Biochemist: The target is a head-tail adaptor protein, and the binder is a nanobody.

The target's sequence is: MNLVFLDPGKLTARLELEMRTEMPDGQGGALESWAVLRSLWAAIEPVSEAFHERASAEGVTITHRVWLTWRSDIAAGMRFRKGRRILGIRTAMDPDETRRFIVCRCEEESL

The starting nanobody is: QVQLQESGGGLVQAGGSLRLSCTTSGFTSSFGATSWFRQAPGEEREFVGAIDLVSGSTDYADSVKGRFTISRDNAKNTFYLQMNSLKTEDTAVYYCARQRRDSSGRPILVWGQGTQVTVSS

Folding the sequences together gives this model.
């Protein structure tokens, strides 16, 4: 078995995990916004321009891979925040199916 | 239809304790976490703590570590926030929230109506 190894000491970035939420408006409807679920330690890995071009051909621009210890509460459609930077999560997967890590392929918002 | 209902709020003296409950219904998966938030008047909603629905791991904001504890009772679909050594700055409306997927499969956070906690000096 080829295990993916990530040194926990490489998890040096503090990120806010956010997801869309709806607040009840008292009339049966809801207002959508983004809520911070929690703060997490992660490793942020920029991806090369060559990978960016391949992903762009499918309408998806991956700018970063974000590594965390495994957890079940992260999925595509969420985002990471680091200050004013927003990294939209396009995929989230366990790279070796051992439930040790999760790797998020992310697209950073231009603005 | 998914629902979350908080209960157990009230008035308590500083140094006292309260236990909040969050009863959930209509959730069809154990995706994600159940979280507690609080909001004081004029402030943004603030993360308090969470419990991961798969691993059972808990995580807390620094302001409440060592004083607040999250637990669950799967048989009752209920999550608890045990609040000890309460301070006046803990005064807020407390909300529970839980992740679900919408009809398009996208994750969305669902909130309860909230319960008021007031800590008097």
């Amino acid at each position: 078995m080829n295990l993916v190894f990530l040194d926990p000491g490489k998890l040096t970035a503090r990120l806010e995990l956010e997801m869309r939420t709806e607040m009840p408006d008292g009339q049966g409807g809801a207002l959508e916004s983004w809520a911070v679920l929690r703060s997490l330690w992660a490793a942020i890995e920029p991806v090369s321009e060559a990978f960016h071009e391949r992903a762009s051909a499918e309408g998806v621009t991956i700018t970063h891979r974000v590594w965390l210890t495994w957890r079940s509460d992260i999925a595509a459609g969420m985002r990471f925040r680091k200050g004013r930077r927003i990294l939209g999560i396009r995929t989230a997967m366990d790279p070796d199916e051992t439930r040790r890590f999760i790797v998020c392929r992310c697209e950073e918002e231009s603005l | 239809q998914v629902q979350l209902q908080e209960s157990g709020g009230g008035l308590v003296q500083a140094g006292g304790s309260l236990r909040l409950s969050c009863t959930t219904s209509g959730f069809t998966s154990s995706f994600g976490a159940t979280s507690w938030f609080r909001q004081a008047p004029g402030e943004e909603r603030e993360f308090v703590g969470a419990i991961d629905l798969v691993s059972g791991s808990t995580d807390y904001a620094d302001s409440v570590k060592g004083r607040f504890t999250i637990s669950r009772d799967n048989a009752k679909n209920t999550f608890y926030l045990q609040m000890n050594s309460l301070k006046t700055e803990d005064t807020a409306v407390y909300y529970c929230a839980r992740q679900r997927r919408d009809s398009s499969g996208r994750p969305i956070l669902v909130w309860g109506q909230g319960t008021q906690v007031t800590v008097s000096s």

Where is the site?

Structural biologist: It covers target strand residues M19 to E22, E32, A35 to R38, G77 and M78, plus the loop from S72 to A76. Numbering is sequential along each chain, not by an antibody scheme. However plausible they seem, the structures and binding effects here are all computed, not measured.

Biochemist: Each round edits the template, the best design so far. What does D52R in CDR2 do?

Structural biologist: Predicted affinity falls. D52 hydrogen-bonds to target S72, despite the like charge of target D73 nearby. With arginine the nanobody cannot be placed reliably, so the shorter side chain may fit this loop better.

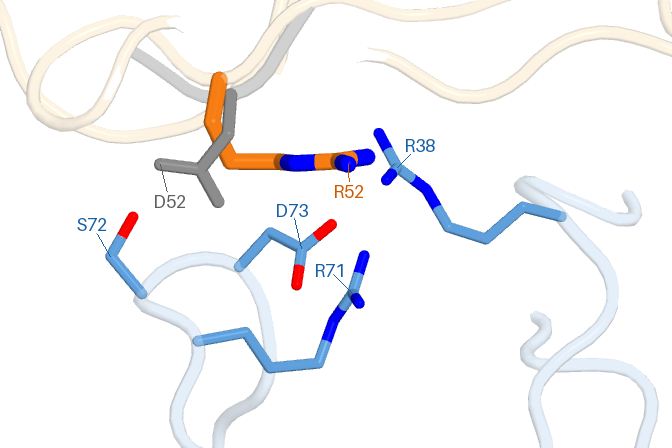
D52R is overlaid on the earlier pose, with the old side chain gray, the new one orange, and target R38, R71, S72 and D73 blue. These views use one predicted model apiece and draw its polar contacts as dashes; the description keeps to bonds found in a majority of the models.

Biochemist: And I108N/L109S in CDR3?

Structural biologist: Predicted affinity decreases sharply. I108 rests on target T21 and E22. L109 lies against target M19, T21 and L37, with its backbone hydrogen-bonded to R20 and T21. The polar pair gives no trustworthy pose, probably for lack of hydrophobic packing.

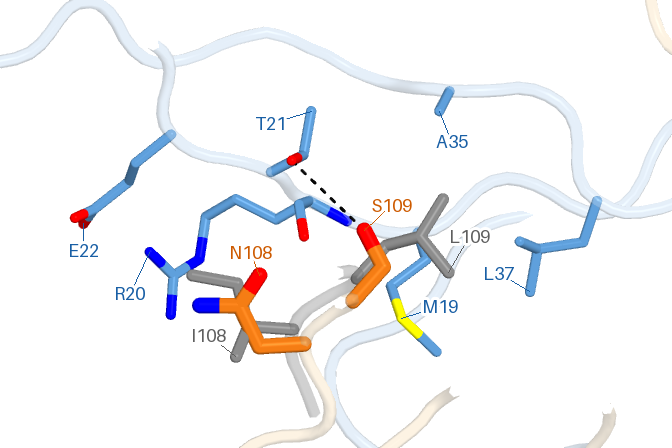
I108N/L109S is shown with target M19 to E22 and L37.

Biochemist: What about G32A/L109H, in CDR1 and CDR3?

Structural biologist: It comes out far behind in the prediction, with no dependable placement. G32 only grazes target S72 and D73. Histidine may suit leucine's greasy patch poorly, but either edit could be responsible.

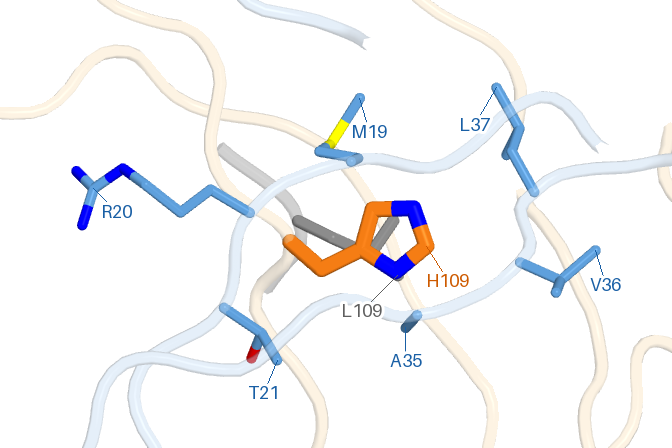
L109H appears beside target M19, T21 and L37.

Biochemist: How does F31N/D52N/P107H fare, with one edit per CDR?

Structural biologist: Predicted binding is greatly reduced. In the template, F31 touches target A75, D52 bonds to target S72, and P107 nestles against target M19 and A76 to M78. Three contact points change together and the pose becomes uncertain, so I cannot single one out.

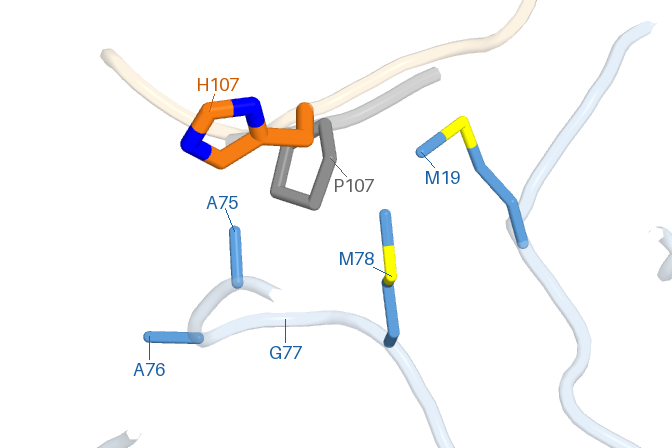
P107H is drawn with target M19 and A75 to M78.

Biochemist: What about S35N/I108L, in CDR1 and CDR3?

Structural biologist: Predicted affinity rises, and this becomes the template. N35 brushes target R38, where serine has no steady partner. L108 keeps target T21 and E22 and adds R20, although packing is lost between L109 and target T21 and between framework W111 and target M23. Leucine's shape may follow the strand better, but neither edit is tested alone.

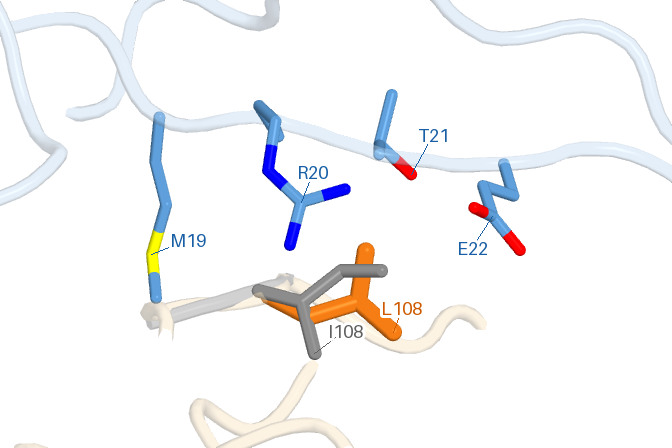
I108L is shown along target M19 to E22.

Biochemist: And S104R in CDR3?

Structural biologist: Predicted binding is essentially unchanged. Neither side chain holds a steady target contact, and the template keeps serine.

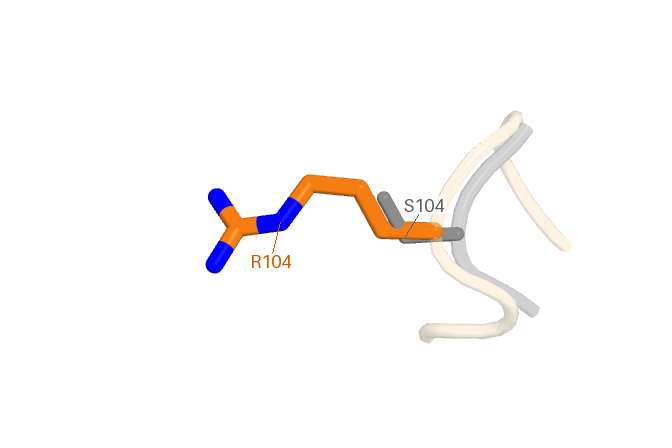
S104R is shown with no target residue near enough to draw.

Biochemist: What does R106A/L108K do in that loop?

Structural biologist: Predicted affinity stays about level, so the template stands. Alanine removes a positive charge near target R20, and K108 trades packing for a salt bridge with target E22. CDR1 gains contacts with target S72 and D73, but D102 loses its salt bridge to target R20, and L109 its backbone bond to target T21. These changes may cancel.

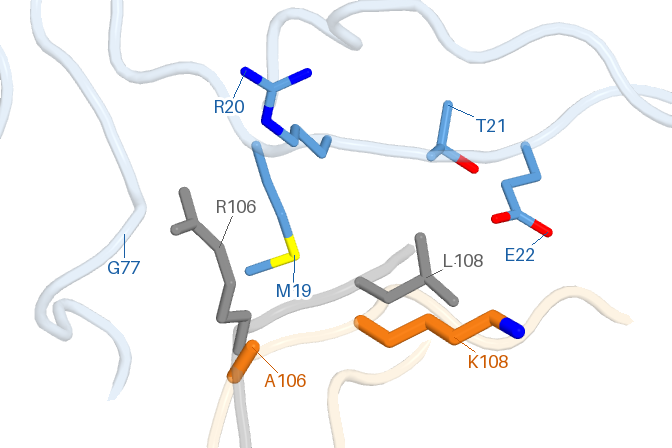
R106A/L108K appears with target R20, E22 and G77.

Biochemist: And A33T in CDR1?

Structural biologist: Predicted binding is about the same. Alanine has no steady contact, and threonine just reaches target R38 and D73, apparently too lightly to matter. The template stays.

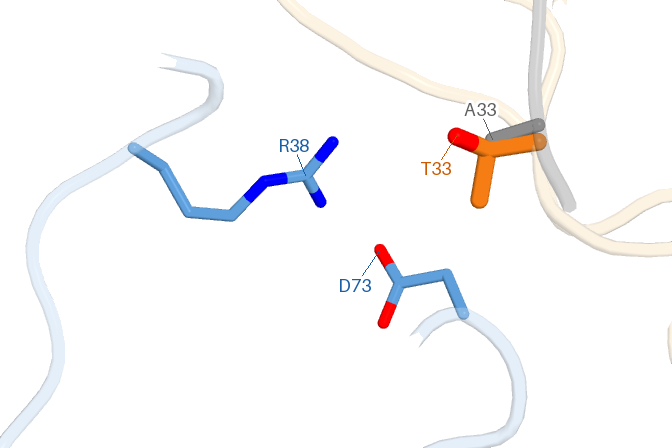
A33T is drawn beside target R38 and D73.

Biochemist: How about N35I, nearby?

Structural biologist: Predicted affinity decreases. Isoleucine grazes target L37 as well as R38. Elsewhere, framework F47 gains target L37, while R106 gains packing on target R20 and a salt bridge to target E32. Those gains do not explain the decline.

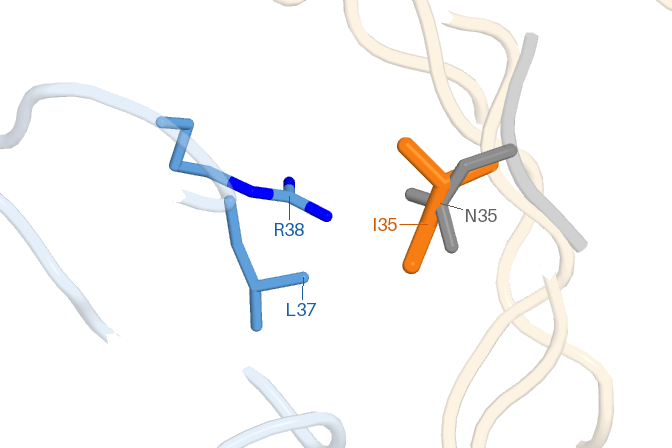
N35I is shown with target L37 and R38.

Biochemist: What happens with D102S in CDR3?

Structural biologist: Predicted binding is reduced. Neutral serine cannot keep aspartate's salt bridge to target R20, and L108 also loses its packing there. New contacts with target S72, D73 and L37 do not compensate, which suggests the charge pair matters.

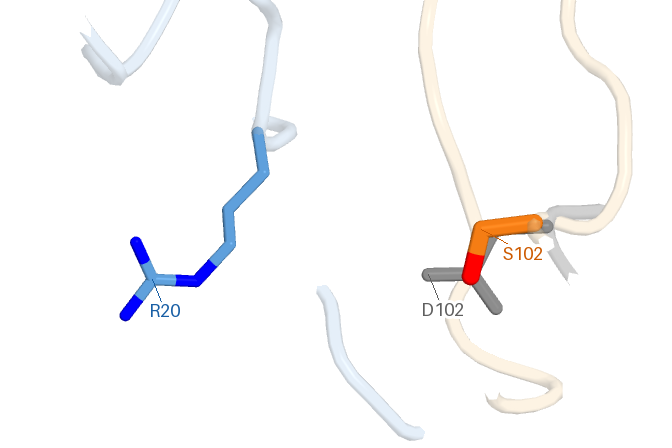
D102S appears with target R20.

Biochemist: And N35R/R100L/P107S, across CDR1 and CDR3?

Structural biologist: Predicted affinity falls steeply, and no reliable pose emerges. N35 and R100 only skim target R38 and M19 respectively, whereas P107 is well packed. Losing its ring could hurt, as could placing arginine near target R38.

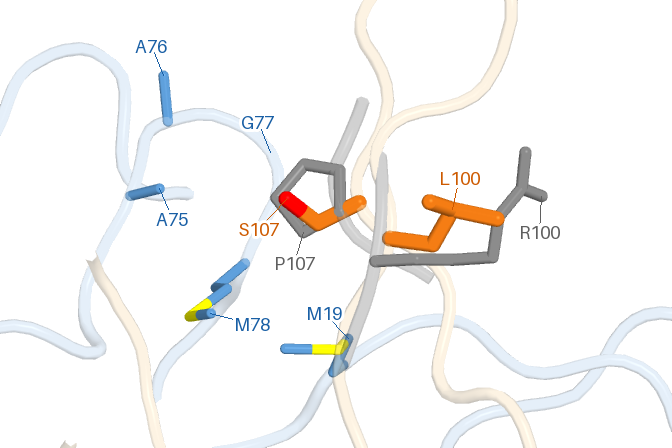
R100L/P107S is drawn with target M19 and A75 to M78.

Biochemist: What about P107T alone?

Structural biologist: It comes out behind in the prediction. Threonine keeps target M19 but loses A76 to M78. The D102 salt bridge and some L108 packing go too, although CDR1 gains contacts. Proline's rigid ring probably both fills this spot and positions its neighbours.

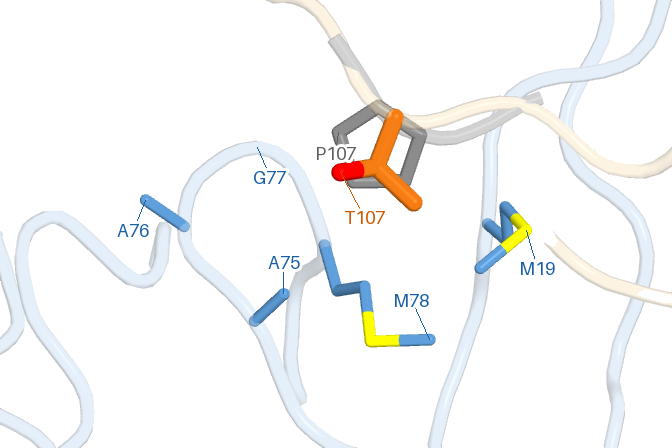
P107T is shown against target M19 and A75 to M78.

Biochemist: How does D52N/R106F/L109Y do?

Structural biologist: Predicted binding is much reduced, with the placement unresolved. The round removes a like charge near target R20, but also alters the partners of target S72, M19 and L37. Tyrosine may be too bulky for leucine's place, though the edits cannot be separated.

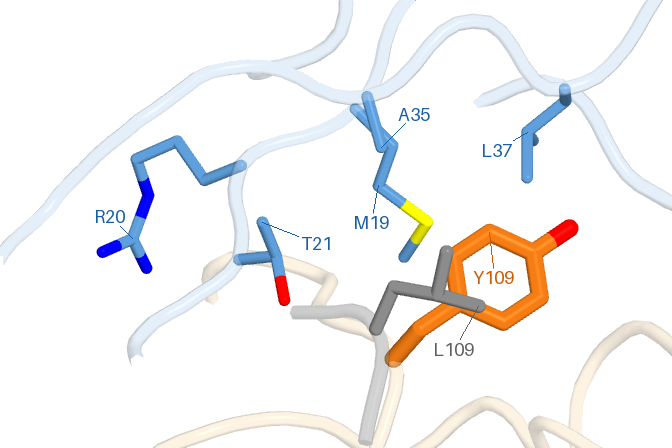
L109Y is overlaid on the earlier pose near target M19, A35 and L37.

Biochemist: And G32N/N35L/L109M?

Structural biologist: Predicted affinity decreases greatly, again without a credible pose. G32 and N35 make only glancing contacts, with target D73 and R38. Methionine keeps position 109 hydrophobic, so its shape or the CDR1 edits may be the problem.

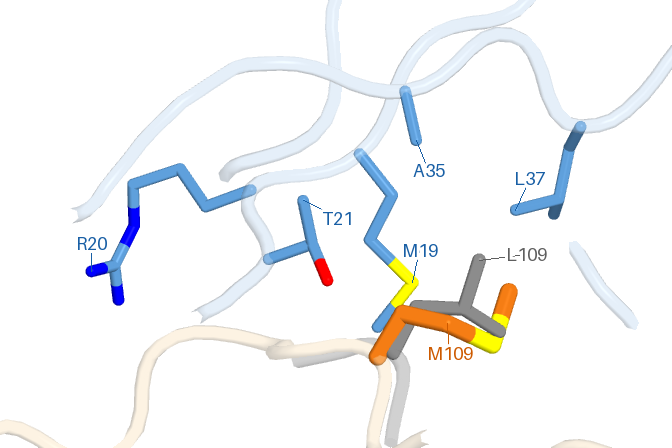
L109M appears with target M19, T21 and L37.

Biochemist: What does L109N do by itself?

Structural biologist: It comes out far behind in the prediction. Asparagine is close to leucine in size but polar, and this edit alone leaves the pose undefined. Hydrophobic contact with target M19 and L37 likely holds the backbone in place for its hydrogen bonds to target R20 and T21.

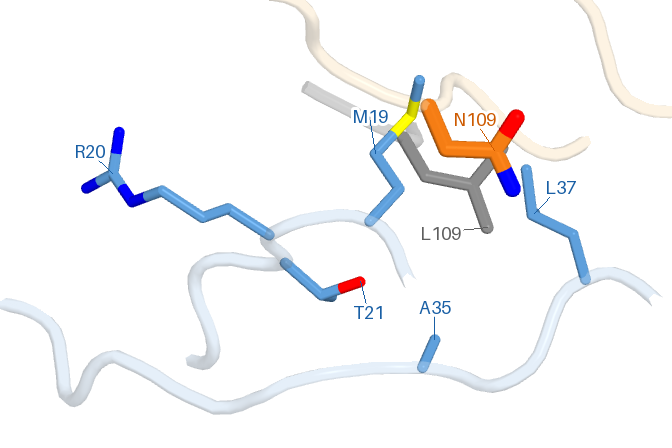
L109N is drawn with target M19, R20, T21 and L37.

Biochemist: What about A33T/S55D/S104R, one edit in each CDR?

Structural biologist: Predicted affinity increases, and all three enter the template. T33 now rests against target D73, a contact alanine lacks. Positions 55 and 104 have no steady partner before or after. A33T and S104R are each neutral alone, which points to S55D or the combination, but the contacts do not settle why.

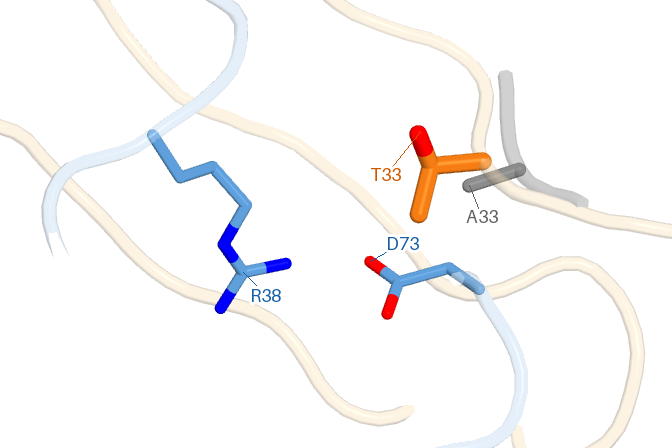
A33T is shown near target R38 and D73.

Biochemist: And R106Y in CDR3?

Structural biologist: Predicted binding is improved, and the edit is carried forward. Arginine sits near the like charge of target R20, whereas tyrosine lies on target A76 and G77, taking over G77 from P107. A flat ring plausibly suits these small residues. Removing the charge in R106A/L108K brings no net gain, hinting that the added packing counts.

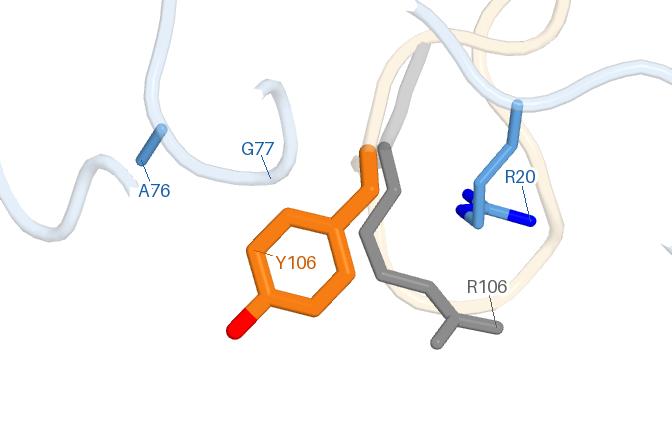
R106Y appears with target R20, A76 and G77.

Biochemist: How does G32E/D52T/R104E fare?

Structural biologist: Predicted affinity falls. In this template G32 skims target S72 and D73, D52 bonds to target S72, and R104, though near target R20, now forms a salt bridge with target E32. None of the replacements holds a contact, and T33 leaves target D73. These losses seem to outweigh new packing on target T21 and M23.

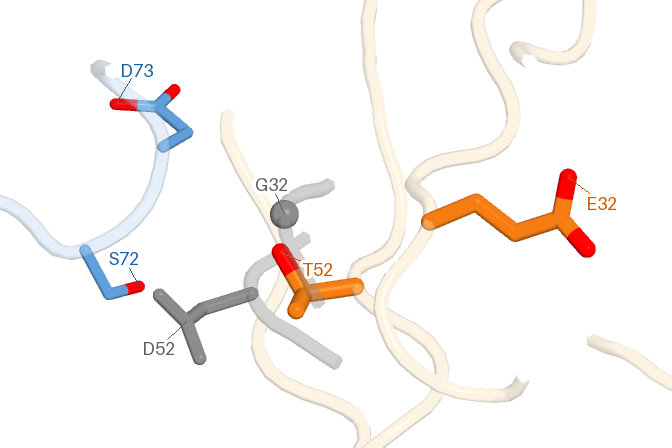
G32E/D52T is drawn with target S72 and D73.

Biochemist: And G32N/N35A in CDR1?

Structural biologist: Predicted binding is reduced. Position 32 loses its light touch on the target loop, while position 35 has no steady contact in either design. T33, P107 and L109 lose target D73, M78 and L37 respectively, as the framework gains contacts. A side chain at 32 may shift the nanobody, though that edit is not isolated.

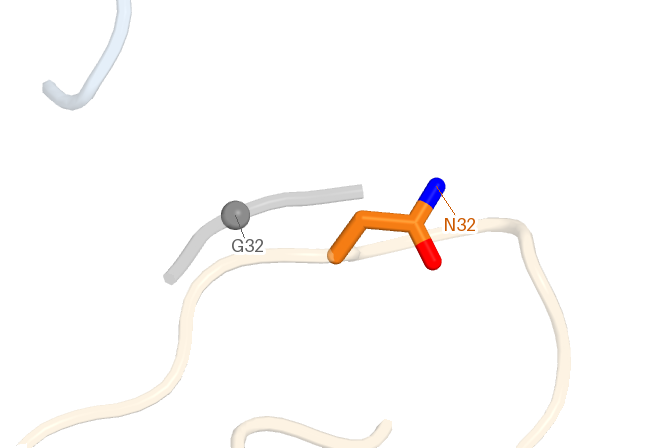
G32N is shown with the old binder overlaid on the new pose and no target residue close enough to draw.

Biochemist: Which design is best overall?

Structural biologist: The one carrying A33T/S35N/S55D/S104R/R106Y/I108L. Its predicted affinity is far above the starting design's, with moderate confidence in the modelled interface.

Its sequence is: QVQLQESGGGLVQAGGSLRLSCTTSGFTSSFGTTNWFRQAPGEEREFVGAIDLVDGSTDYADSVKGRFTISRDNAKNTFYLQMNSLKTEDTAVYYCARQRRDSRGYPLLVWGQGTQVTVSS

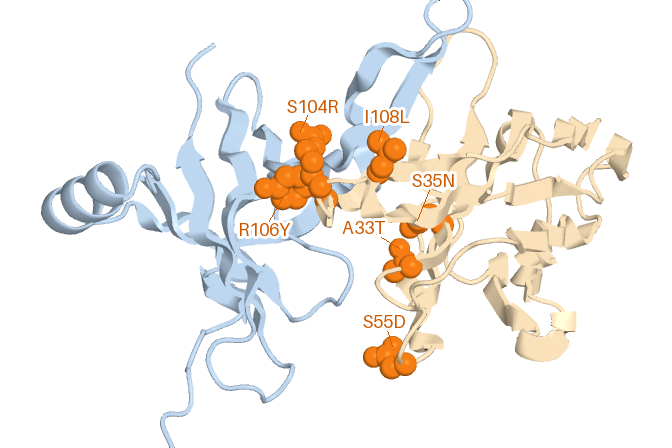
The final complex shows the target in pale blue and the binder in pale orange, with side chains that differ from the start as orange spheres.

Biochemist: So what does this target want from a binder?

Structural biologist: The predictions favor a hydrophobic CDR3 stretch along the target strand: L109 on target M19 and L37 with its backbone bonds intact, L108 over target R20 to E22, P107 on target M19 and M78, and Y106 on target A76 and G77. Opposite charges surround it, with binder D102, R104 and D59 meeting target R20, E32 and R38 respectively. Binder F31, T33 and the hydrogen-bonding D52 engage the target loop, while the unedited framework aromatics F37, F47 and W111 cover target A35 to R38.

They disfavor a polar residue at binder position 109 most clearly, and also losing P107 or the charge of D102, arginine at 52 and isoleucine at 35. Keeping G32 looks prudent, though that evidence comes only from combined edits.